Antibody Fv replacements against a bacterial CoA-binding domain-containing protein

A methionine offers its flexible, oily side chain from a helix near the end of the target, a bacterial CoA-binding domain-containing protein. Around it, helices and loops form the site faced by an antibody Fv. All structures and binding effects here are computed, and none is measured in a laboratory.

Target: MDIAKLLTTYKHIAIVGISEKPDRASHAVARYLIHAGYTIYPVNPTLSSVLGLECWPSLSDIPAEKRERIEIVNIFRKPQDVPPVVDEAIAIGAKTIWMQLGITNEAAAEKARKAGLDVVQNRCISVEHMHLVS

Starting Fv: VH: EVQLVESGGGLVQPGGSLRLSCAASGYNLRLSYLNWVRQAPGKGLEWVGWILAFIDYITYAADFKRRFTFSLDTSKSTAYLQMNSLRAEDTAVYYCAKHPPDSEYKPSDPDVWGQGTLVTVSS VL: DIQMTQSPSSLSASVGDRVTITCSASQDLGKNLNWYQQKPGKAPKVLIYFADRLESGVPSRFSGSGSGTDFTLTISSLQPEDFATYYCQQMDMDRLTFGQGTKVEIK

Here is the predicted structure of the unmutated complex.
């Protein structure tokens, strides 16, 4: 599925590794996606809230009613930390793994593809959305 | 053809201010990361920070956070680096550099650089 | 912050020599490492991206290898126009980092 199709089909996005600091990409991207009309599920074990939203320690800790809706798992974690997030994304039934700009992990990507997920690596979801609506 | 042209460098005294310009052509300045990178004489490359204007995302390297400010004038297709409280160690050639706009096969990296503009901070 | 250490800091070699430059990172980068060439008085230009992919228009004597924390740039047969300083560079989500550079001088 191409990127334009992913972004128009799906509306529920988990942001794993979101920061409360406004000068971090994960914060700015989340802010953009909220204004673009996506439903955002923040994930960071060190935060209880961010951008006025409840924040959960992991994908698995999101209440079942909410986590079953998650379609895109947008990852702001170091490359070596991506595999556990991909494992959780598969387990909760997500449709897409999206590794942000500067983040790649080909082993994790292949695992996600074998499980039937779409994979995007090394791209900013906000930039791709911006090109879609521009 | 994508081009970046820096200007506004010159001689300034310590404690002074200077505004550099980066005139962009051939792409939409708001839709790519734009970096500022500097190089002191005889030294290596040092990242100053970047801006992705479309989503209001700006990050500065720690040493520059309080003294340097990035901005854009989209009507002129020009980015600015405002430098305040300049010190002798800020003497460098300053480059602007952009990332590829949207490449599925390329990792993000600055691929187009300007020629640089020299800032000299000296009493 | 990620530390990037290049080795050597400078070298002299003859035309035709094989030249090898290394870059060590303080954290696992996967393959997210680029190599730049900067000639005197010029802006840097990218040679290699994603550790081992050659940028368009770059001569095939340049190659890159490595992943994780250790990366290598190789010039298989040094040419007079290869006199330059070479930098490794990485990007994470929120910053860019350059290595300190390796100056290559032609004998």
């Amino acid at each position: 599925m191409d990127i334009a199709k992913l972004l128009t089909t799906y509306k529920h996005i988990a942001i794993v590794g979101i920061s409360e600091k406004p000068d971090r990409a994960s914060h700015a991207v989340a802010r953009y996606l909220i204004h673009a009309g996506y439903t955002i599920y923040p994930v960071n074990p060190t935060l209880s809230s961010v951008l006025g939203l409840e924040c959960w320690p992991s994908l698995s800790d999101i209440p079942a009613e909410k986590r079953e809706r998650i379609e895109i798992v947008n990852i702001f974690r170091k490359p070596q930390d991506v595999p556990p997030v991909v494992d959780e994304a598969i387990a909760i039934g997500a449709k897409t793994i999206w590794m942000q700009l500067g983040i790649t992990n080909e082993a994790a990507a292949e695992k996600a593809r074998k499980a039937g997920l779409d994979v995007v690596q090394n791209r900013c979801i906000s930039v791709e959305h911006m090109h879609l609506v521009s | 053809e994508v081009q970046l042209v820096e200007s506004g460098g010159g001689l300034v005294q310590p404690g002074g201010s200077l505004r550099l310009s980066c005139a962009a052509s051939g792409y939409n300045l708001r839709l790519s990361y734009l970096n500022w990178v500097r190089q002191a004489p005889g030294k290596g490359l040092e990242w100053v920070g970047w801006i992705l204007a479309f989503i209001d995302y700006i990050t500065y390297a720690a040493d520059f956070k309080r003294r340097f400010t990035f901005s854009l004038d989209t009507s002129k297709s020009t980015a600015y680096l405002q430098m305040n409280s300049l010190r002798a160690e800020d003497t460098a050639v300053y480059y602007c550099a952009k990332h590829p706009p949207d490449s599925e096969y390329k990792p993000s990296d600055p691929d187009v650089w300007g020629q640089g503009t020299l800032v000299t901070v000296s009493s | 912050d990620i530390q990037m250490t290049q080795s050597p800091s400078s070298l002299s070699a003859s035309v035709g020599d094989r030249v090898t430059i290394t870059c060590s990172a303080s954290q696992d980068l996967g393959k997210n490492l680029n190599w730049y060439q900067q000639k005197p008085g010029k802006a840097p230009k990218v040679l290699i991206y994603f550790a081992d992919r050659l940028e368009s228009g770059v001569p095939s004597r340049f190659s890159g290898s490595g992943s994780g924390t250790d990366f290598t740039l190789t010039i298989s047969s040094l040419q007079p126009e290869d006199f330059a300083t070479y930098y490794c560079q990485q990007m994470d989500m929120d910053r860019l980092t350059f290595g300190q550079g390796t100056k290559v001088e032609i004998k």

Numbering runs sequentially along each chain, and the antibody's residues are marked heavy or light. Each candidate is made from, and compared with, the baseline: the best design so far.

1. Q: Heavy Y57, in CDR-H2, lies against target D23, R24, A25 and A28. How is predicted binding affected by Y57R? A: Very negatively, and the baseline stays. No reliable bound arrangement emerges. The likely cost is losing a flat ring that covers this patch, and a positive charge near target R24 may add to it.

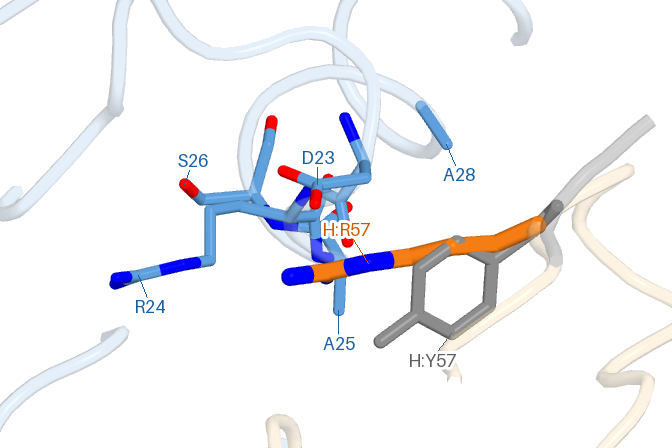
Heavy Y57R laid over the baseline pose near target D23, R24, A25 and A28, with the old side chain gray, the new one orange and target residues blue. Only one of the repeated predictions is pictured each time, with dashes for its possible hydrogen bonds; the description keeps to bonds found in a majority of the models.

2. Q: In CDR-H3, heavy S103 grazes target R123, while heavy K106 and S108 have no lasting contact. How, do S103T, K106M and S108F change predicted binding? A: They erode it severely, and are dropped. The complex becomes uncertain. Such sparse original contacts do not explain the loss, though bulkier side chains might reshape the loop.

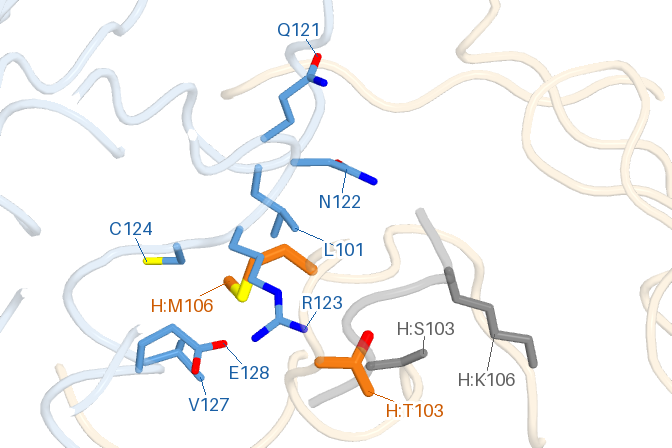
Heavy S103T and K106M laid over the baseline pose near target N122, R123 and E128.

3. Q: Heavy Y57 covers target D23, R24, A25 and A28, and light M91, in CDR-L3, touches target L101. Do heavy Y57H and light M91L make the modelled binder stickier? A: No, far less sticky, so neither is kept. The Fv finds no convincing placement. Histidine's smaller, more polar ring may cover the patch poorly, but the branched leucine could also be responsible.

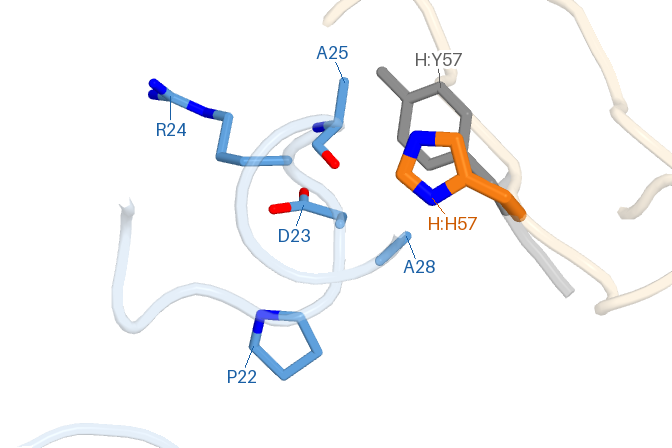
Heavy Y57H superimposed on the baseline pose beside target D23, R24, A25 and A28.

4. Q: Heavy L52 contacts target V127, and light D28 brushes target P79 and Q80. Light D94 rests against target R24 and hydrogen-bonds to the backbone of target A25. What happens to predicted binding with heavy L52Y, light D28Y and light D94Q? A: It falls steeply, and the baseline holds. No dependable complex is obtained. Tyrosine may crowd target V127, and glutamine removes a negative charge beside an arginine, but these effects cannot be separated.

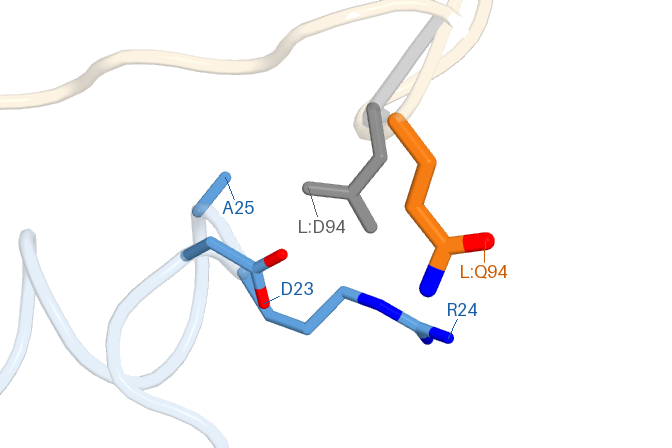
Light D94Q laid over the baseline pose with target D23, R24 and A25.

5. Q: Heavy F54 contacts target Y32 and M130. Heavy D102 forms a salt bridge with target R123 while sitting near the like charge of target E128, and light D28 skims target P79 and Q80. How do heavy F54I, heavy D102E and light D28I change expected binding? A: They weaken it greatly, and are discarded. The binding geometry is left unresolved. Losing the aromatic ring or lengthening the acid could each disturb the fit.

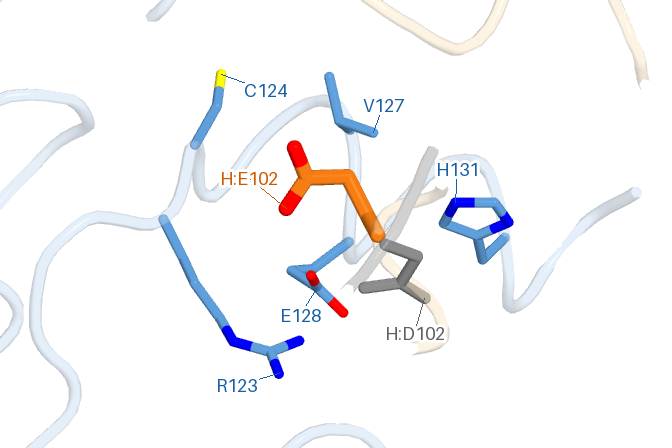
Heavy D102E with target R123, V127 and E128.

6. Q: Heavy F54 lies against target Y32 and M130. Does F54I alone make the binder stickier in the prediction? A: No, much less sticky, and phenylalanine stays. Again there is no trustworthy placement, so this replacement could suffice to explain the previous result. Isoleucine is also hydrophobic, which suggests that the target's tyrosine and methionine favor a broad aromatic face.

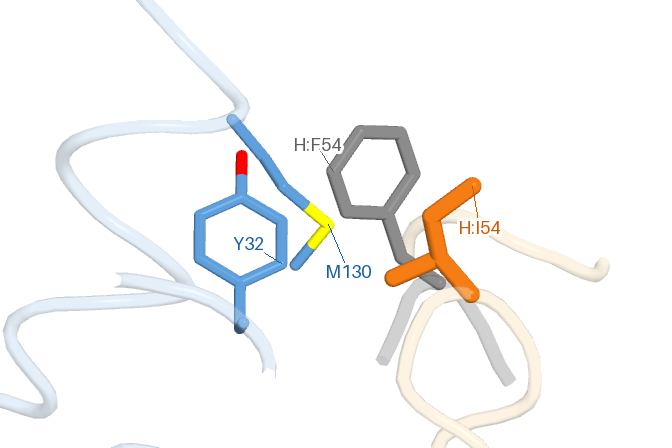
Heavy F54I beside target Y32 and M130.

7. Q: Heavy S108 has no stable contact, light N32 in CDR-L1 hydrogen-bonds to the backbone of target G102, and light D92 just reaches target L101. How is computed binding affected by heavy S108D, light N32T and light D92P? A: Very negatively, leaving the baseline unchanged. The Fv has no clear seat on the target. Proline may distort CDR-L3 by restricting its backbone, though the other replacements remain suspects.

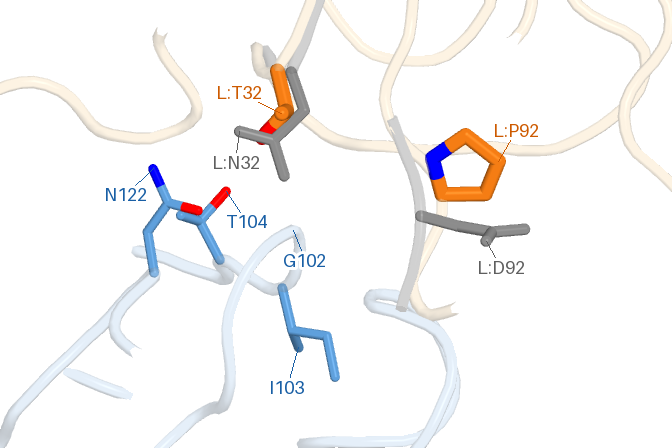
Light N32T and D92P superimposed on the baseline pose near target G102, I103 and T104.

8. Q: Heavy S108 makes no regular contact, and light D92 grazes target L101. Briefly, how do heavy S108T and light D92K change predicted binding? A: They erode it sharply, and neither carries forward. No reliable complex results, which the original contacts do not explain. Reversing a charge next to the interface is one possible cause.

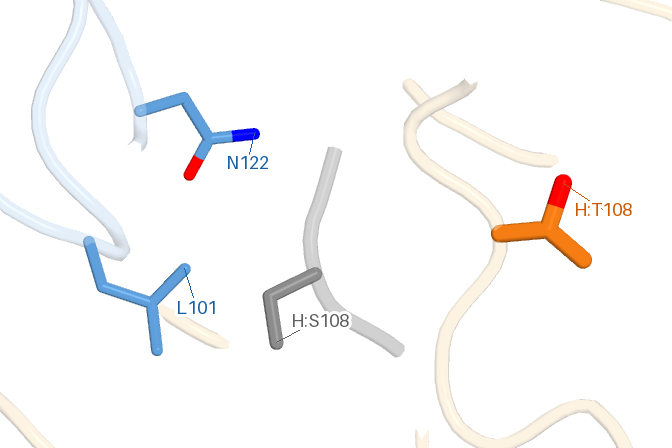
Heavy S108T laid over the baseline pose with target L101 and N122.

9. Q: Heavy L31, in CDR-H1, touches target M130. Does L31H make the modelled binder stickier? A: Yes, stickier, and it becomes the baseline. Histidine keeps the methionine contact, while light N32 now also rests against target G102. The contacts give no clear cause, but a more polar side chain may suit this position if it is partly exposed to water.

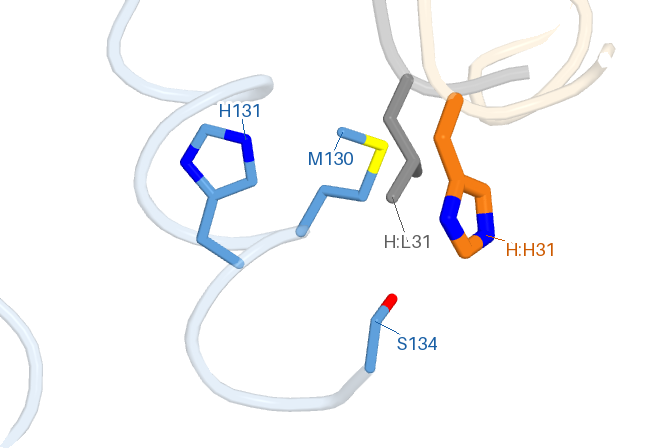
Heavy L31H with target M130, H131 and S134.

10. Q: Heavy F54 meets target Y32 and M130, and heavy D56 makes a backbone hydrogen bond with target R31. How is predicted binding affected by F54N and D56H? A: Very negatively, so both are dropped. Asparagine retains only target M130, histidine holds no lasting contact, and the Fv shifts. Target D23 loses its backbone hydrogen bond with heavy T59 and its salt bridge with heavy K65. Losing the ring plausibly loosens CDR-H2, as may removing an acid near target R31.

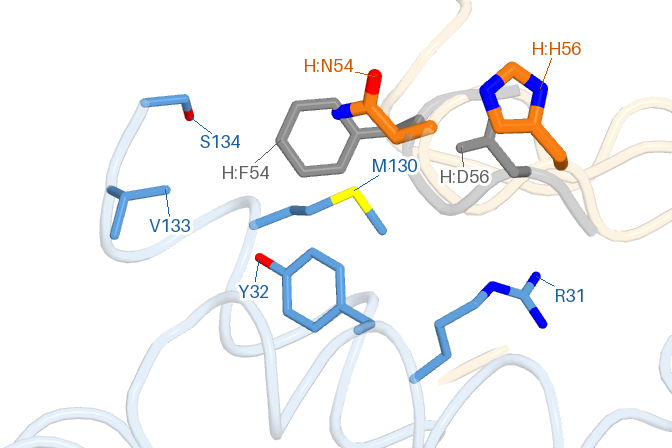
Heavy F54N and D56H near target R31, Y32 and M130.

11. Q: Heavy F54 contacts target Y32 and M130, heavy Y57 covers target D23, R24, A25 and A28, and heavy S108 now brushes target L101. What do F54S, Y57W and S108Q do to expected binding? A: They erode it badly, and the baseline remains. No credible arrangement appears. Serine gives up the aromatic face at heavy 54 and tryptophan may be too large for heavy 57, although no replacement is isolated.

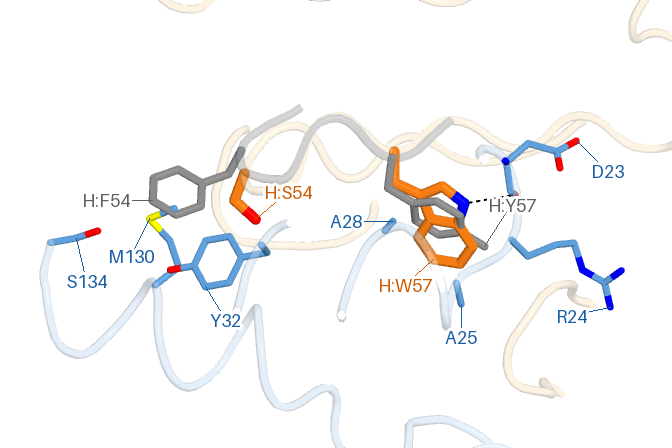
Heavy Y57W and F54S with target R24, A28, Y32 and M130.

12. Q: Heavy I55 contacts target A28, Y32 and S126 and makes a backbone hydrogen bond with target R31. Heavy Y57 covers its neighboring patch, and light N32 touches and hydrogen-bonds to target G102. Do heavy I55H, heavy Y57R and light N32V make the modelled binder stickier? A: No, far less sticky, and the set is rejected. The complex is poorly defined. Y57R is already very costly alone, so little can be inferred about its companions.

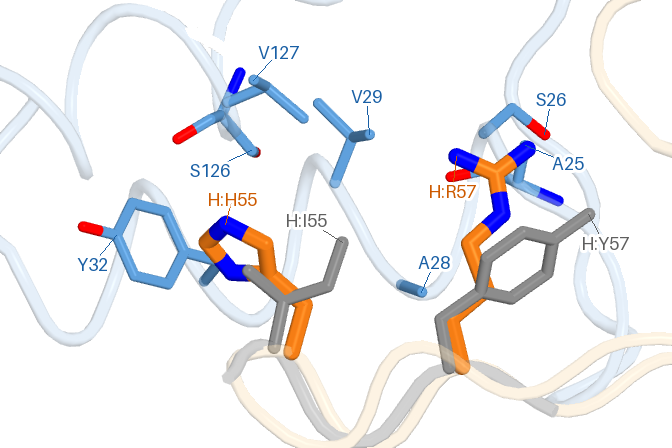
Heavy I55H and Y57R laid over the baseline pose near target A25, A28, Y32 and S126.

13. Q: Heavy H31 touches target M130, and light N32 lies against target G102, hydrogen-bonding to its backbone. How is predicted binding affected by heavy H31K and light N32V? A: Positively, and both enter the baseline. Lysine reaches target H131 as well as M130, while valine keeps the glycine contact without the hydrogen bond. Lysine's long chain may lie along the helix with its charge in water, and valine may fit snugly against glycine. Either could supply the gain.

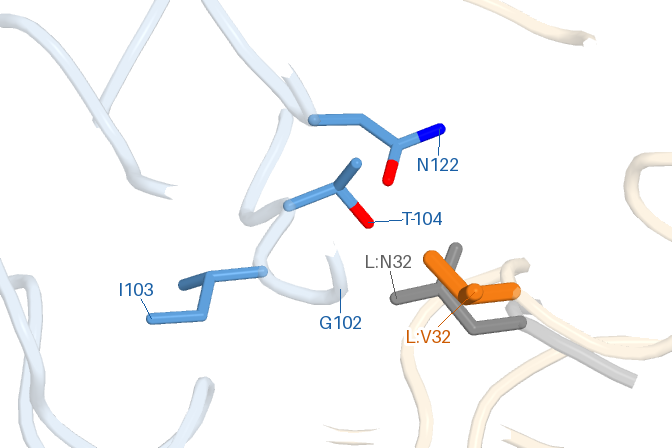
Light N32V with target G102, I103, T104 and N122.

14. Q: Heavy S103 only skims target R123. In short, how does S103Y change computed binding? A: It erodes it, and serine stays. The new tyrosine finds no lasting partner. Heavy Y105 gains contact with target R123, but heavy L52 loses target V127, and heavy I55 loses target A28 and its backbone hydrogen bond with target R31. Extra bulk in CDR-H3 seems to unsettle CDR-H2.

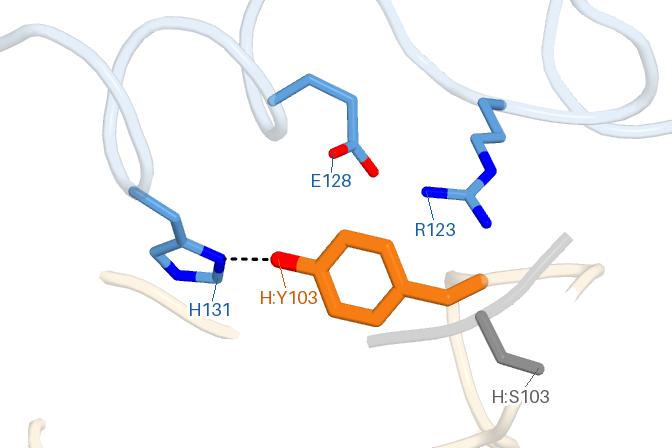
Heavy S103Y near target R123, E128 and H131.

15. Q: In CDR-H3, heavy P100 has no persistent contact, P101 touches target H131, and Y105 grazes target N122. Do P100R, P101Y and Y105S make the binder stickier in the prediction? A: Yes, stickier, and all join the baseline. Heavy Y101 lies across target V127, E128 and H131 and hydrogen-bonds to E128. Heavy R100 has no steady partner, S105 brushes target R123, and K31 loses target H131. Light V32 gains target N122, while light M93 gains target A25 and a backbone-to-backbone hydrogen bond with target L101. The new tyrosine's ring and hydroxyl offer a likely explanation, but removing prolines may also let the loop settle differently.

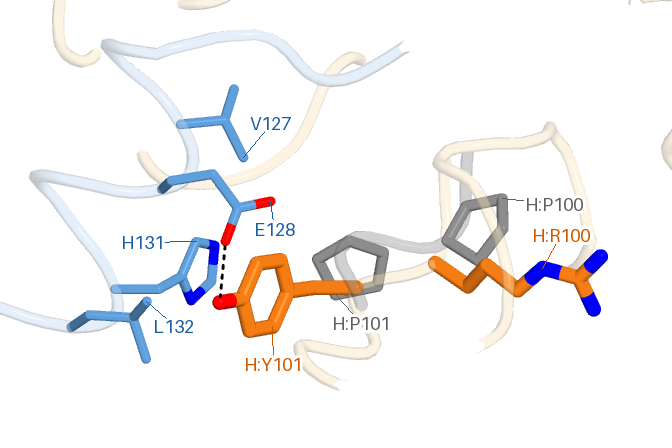
Heavy P101Y and P100R with target V127, E128 and H131.

16. Q: Heavy Y57 covers target D23, R24, A25 and A28, and light M91 contacts target L101. How is predicted binding affected by heavy Y57F and light M91Q? A: It isn't, really, and the baseline stands. Phenylalanine keeps the same partners, while glutamine only grazes target L101 and G102. The six-membered ring appears to matter more than its hydroxyl, although opposing effects could cancel.

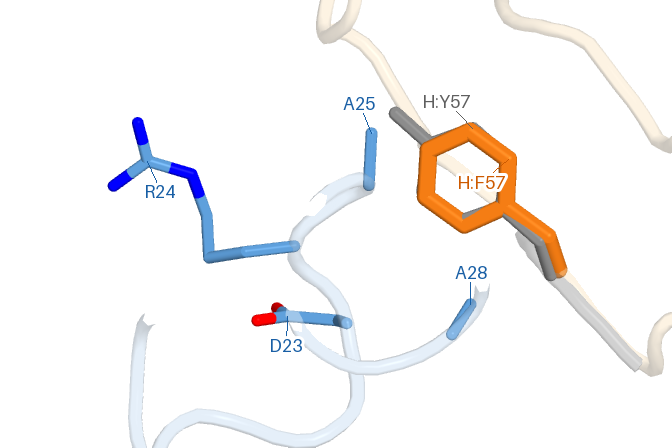
Heavy Y57F with target D23, R24, A25 and A28.

The best design is candidate 15, carrying heavy L31K, P100R, P101Y and Y105S and light N32V. It is predicted to bind far better than the start, with a confidently modelled interface.

Final Fv: VH: EVQLVESGGGLVQPGGSLRLSCAASGYNLRKSYLNWVRQAPGKGLEWVGWILAFIDYITYAADFKRRFTFSLDTSKSTAYLQMNSLRAEDTAVYYCAKHRYDSESKPSDPDVWGQGTLVTVSS VL: DIQMTQSPSSLSASVGDRVTITCSASQDLGKVLNWYQQKPGKAPKVLIYFADRLESGVPSRFSGSGSGTDFTLTISSLQPEDFATYYCQQMDMDRLTFGQGTKVEIK

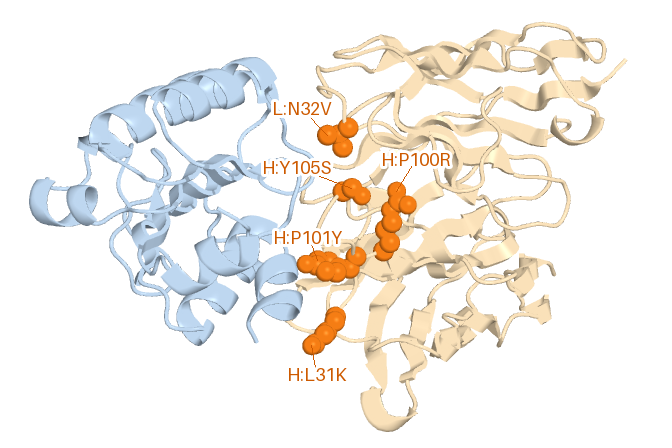
The whole final complex, with the target pale blue, the binder pale orange and side chains that differ from the start as orange spheres.

For this target, the predictions favor an aromatic CDR-H2: phenylalanine at heavy 54 against target Y32 and M130, and tyrosine, or probably phenylalanine, at heavy 57 over target D23, R24, A25 and A28. Hydrophobic heavy L52 and I55 fill in around them. The favored combinations also place tyrosine at heavy 101 against target V127, E128 and H131, lysine at heavy 31 beside target M130, and valine at light 32 against target G102.

Supporting contacts, not tested singly, include heavy Y33 and light M91, M93 and F50 along the target loop from L101 to T104, light D94 beside target R24, and heavy K65 paired with target D23.

The predictions argue most directly against isoleucine at heavy 54, arginine at heavy 57 and tyrosine at heavy 103. They also suggest caution at heavy S108 and light D92, where every replacement comes in a combination with much weaker predicted binding.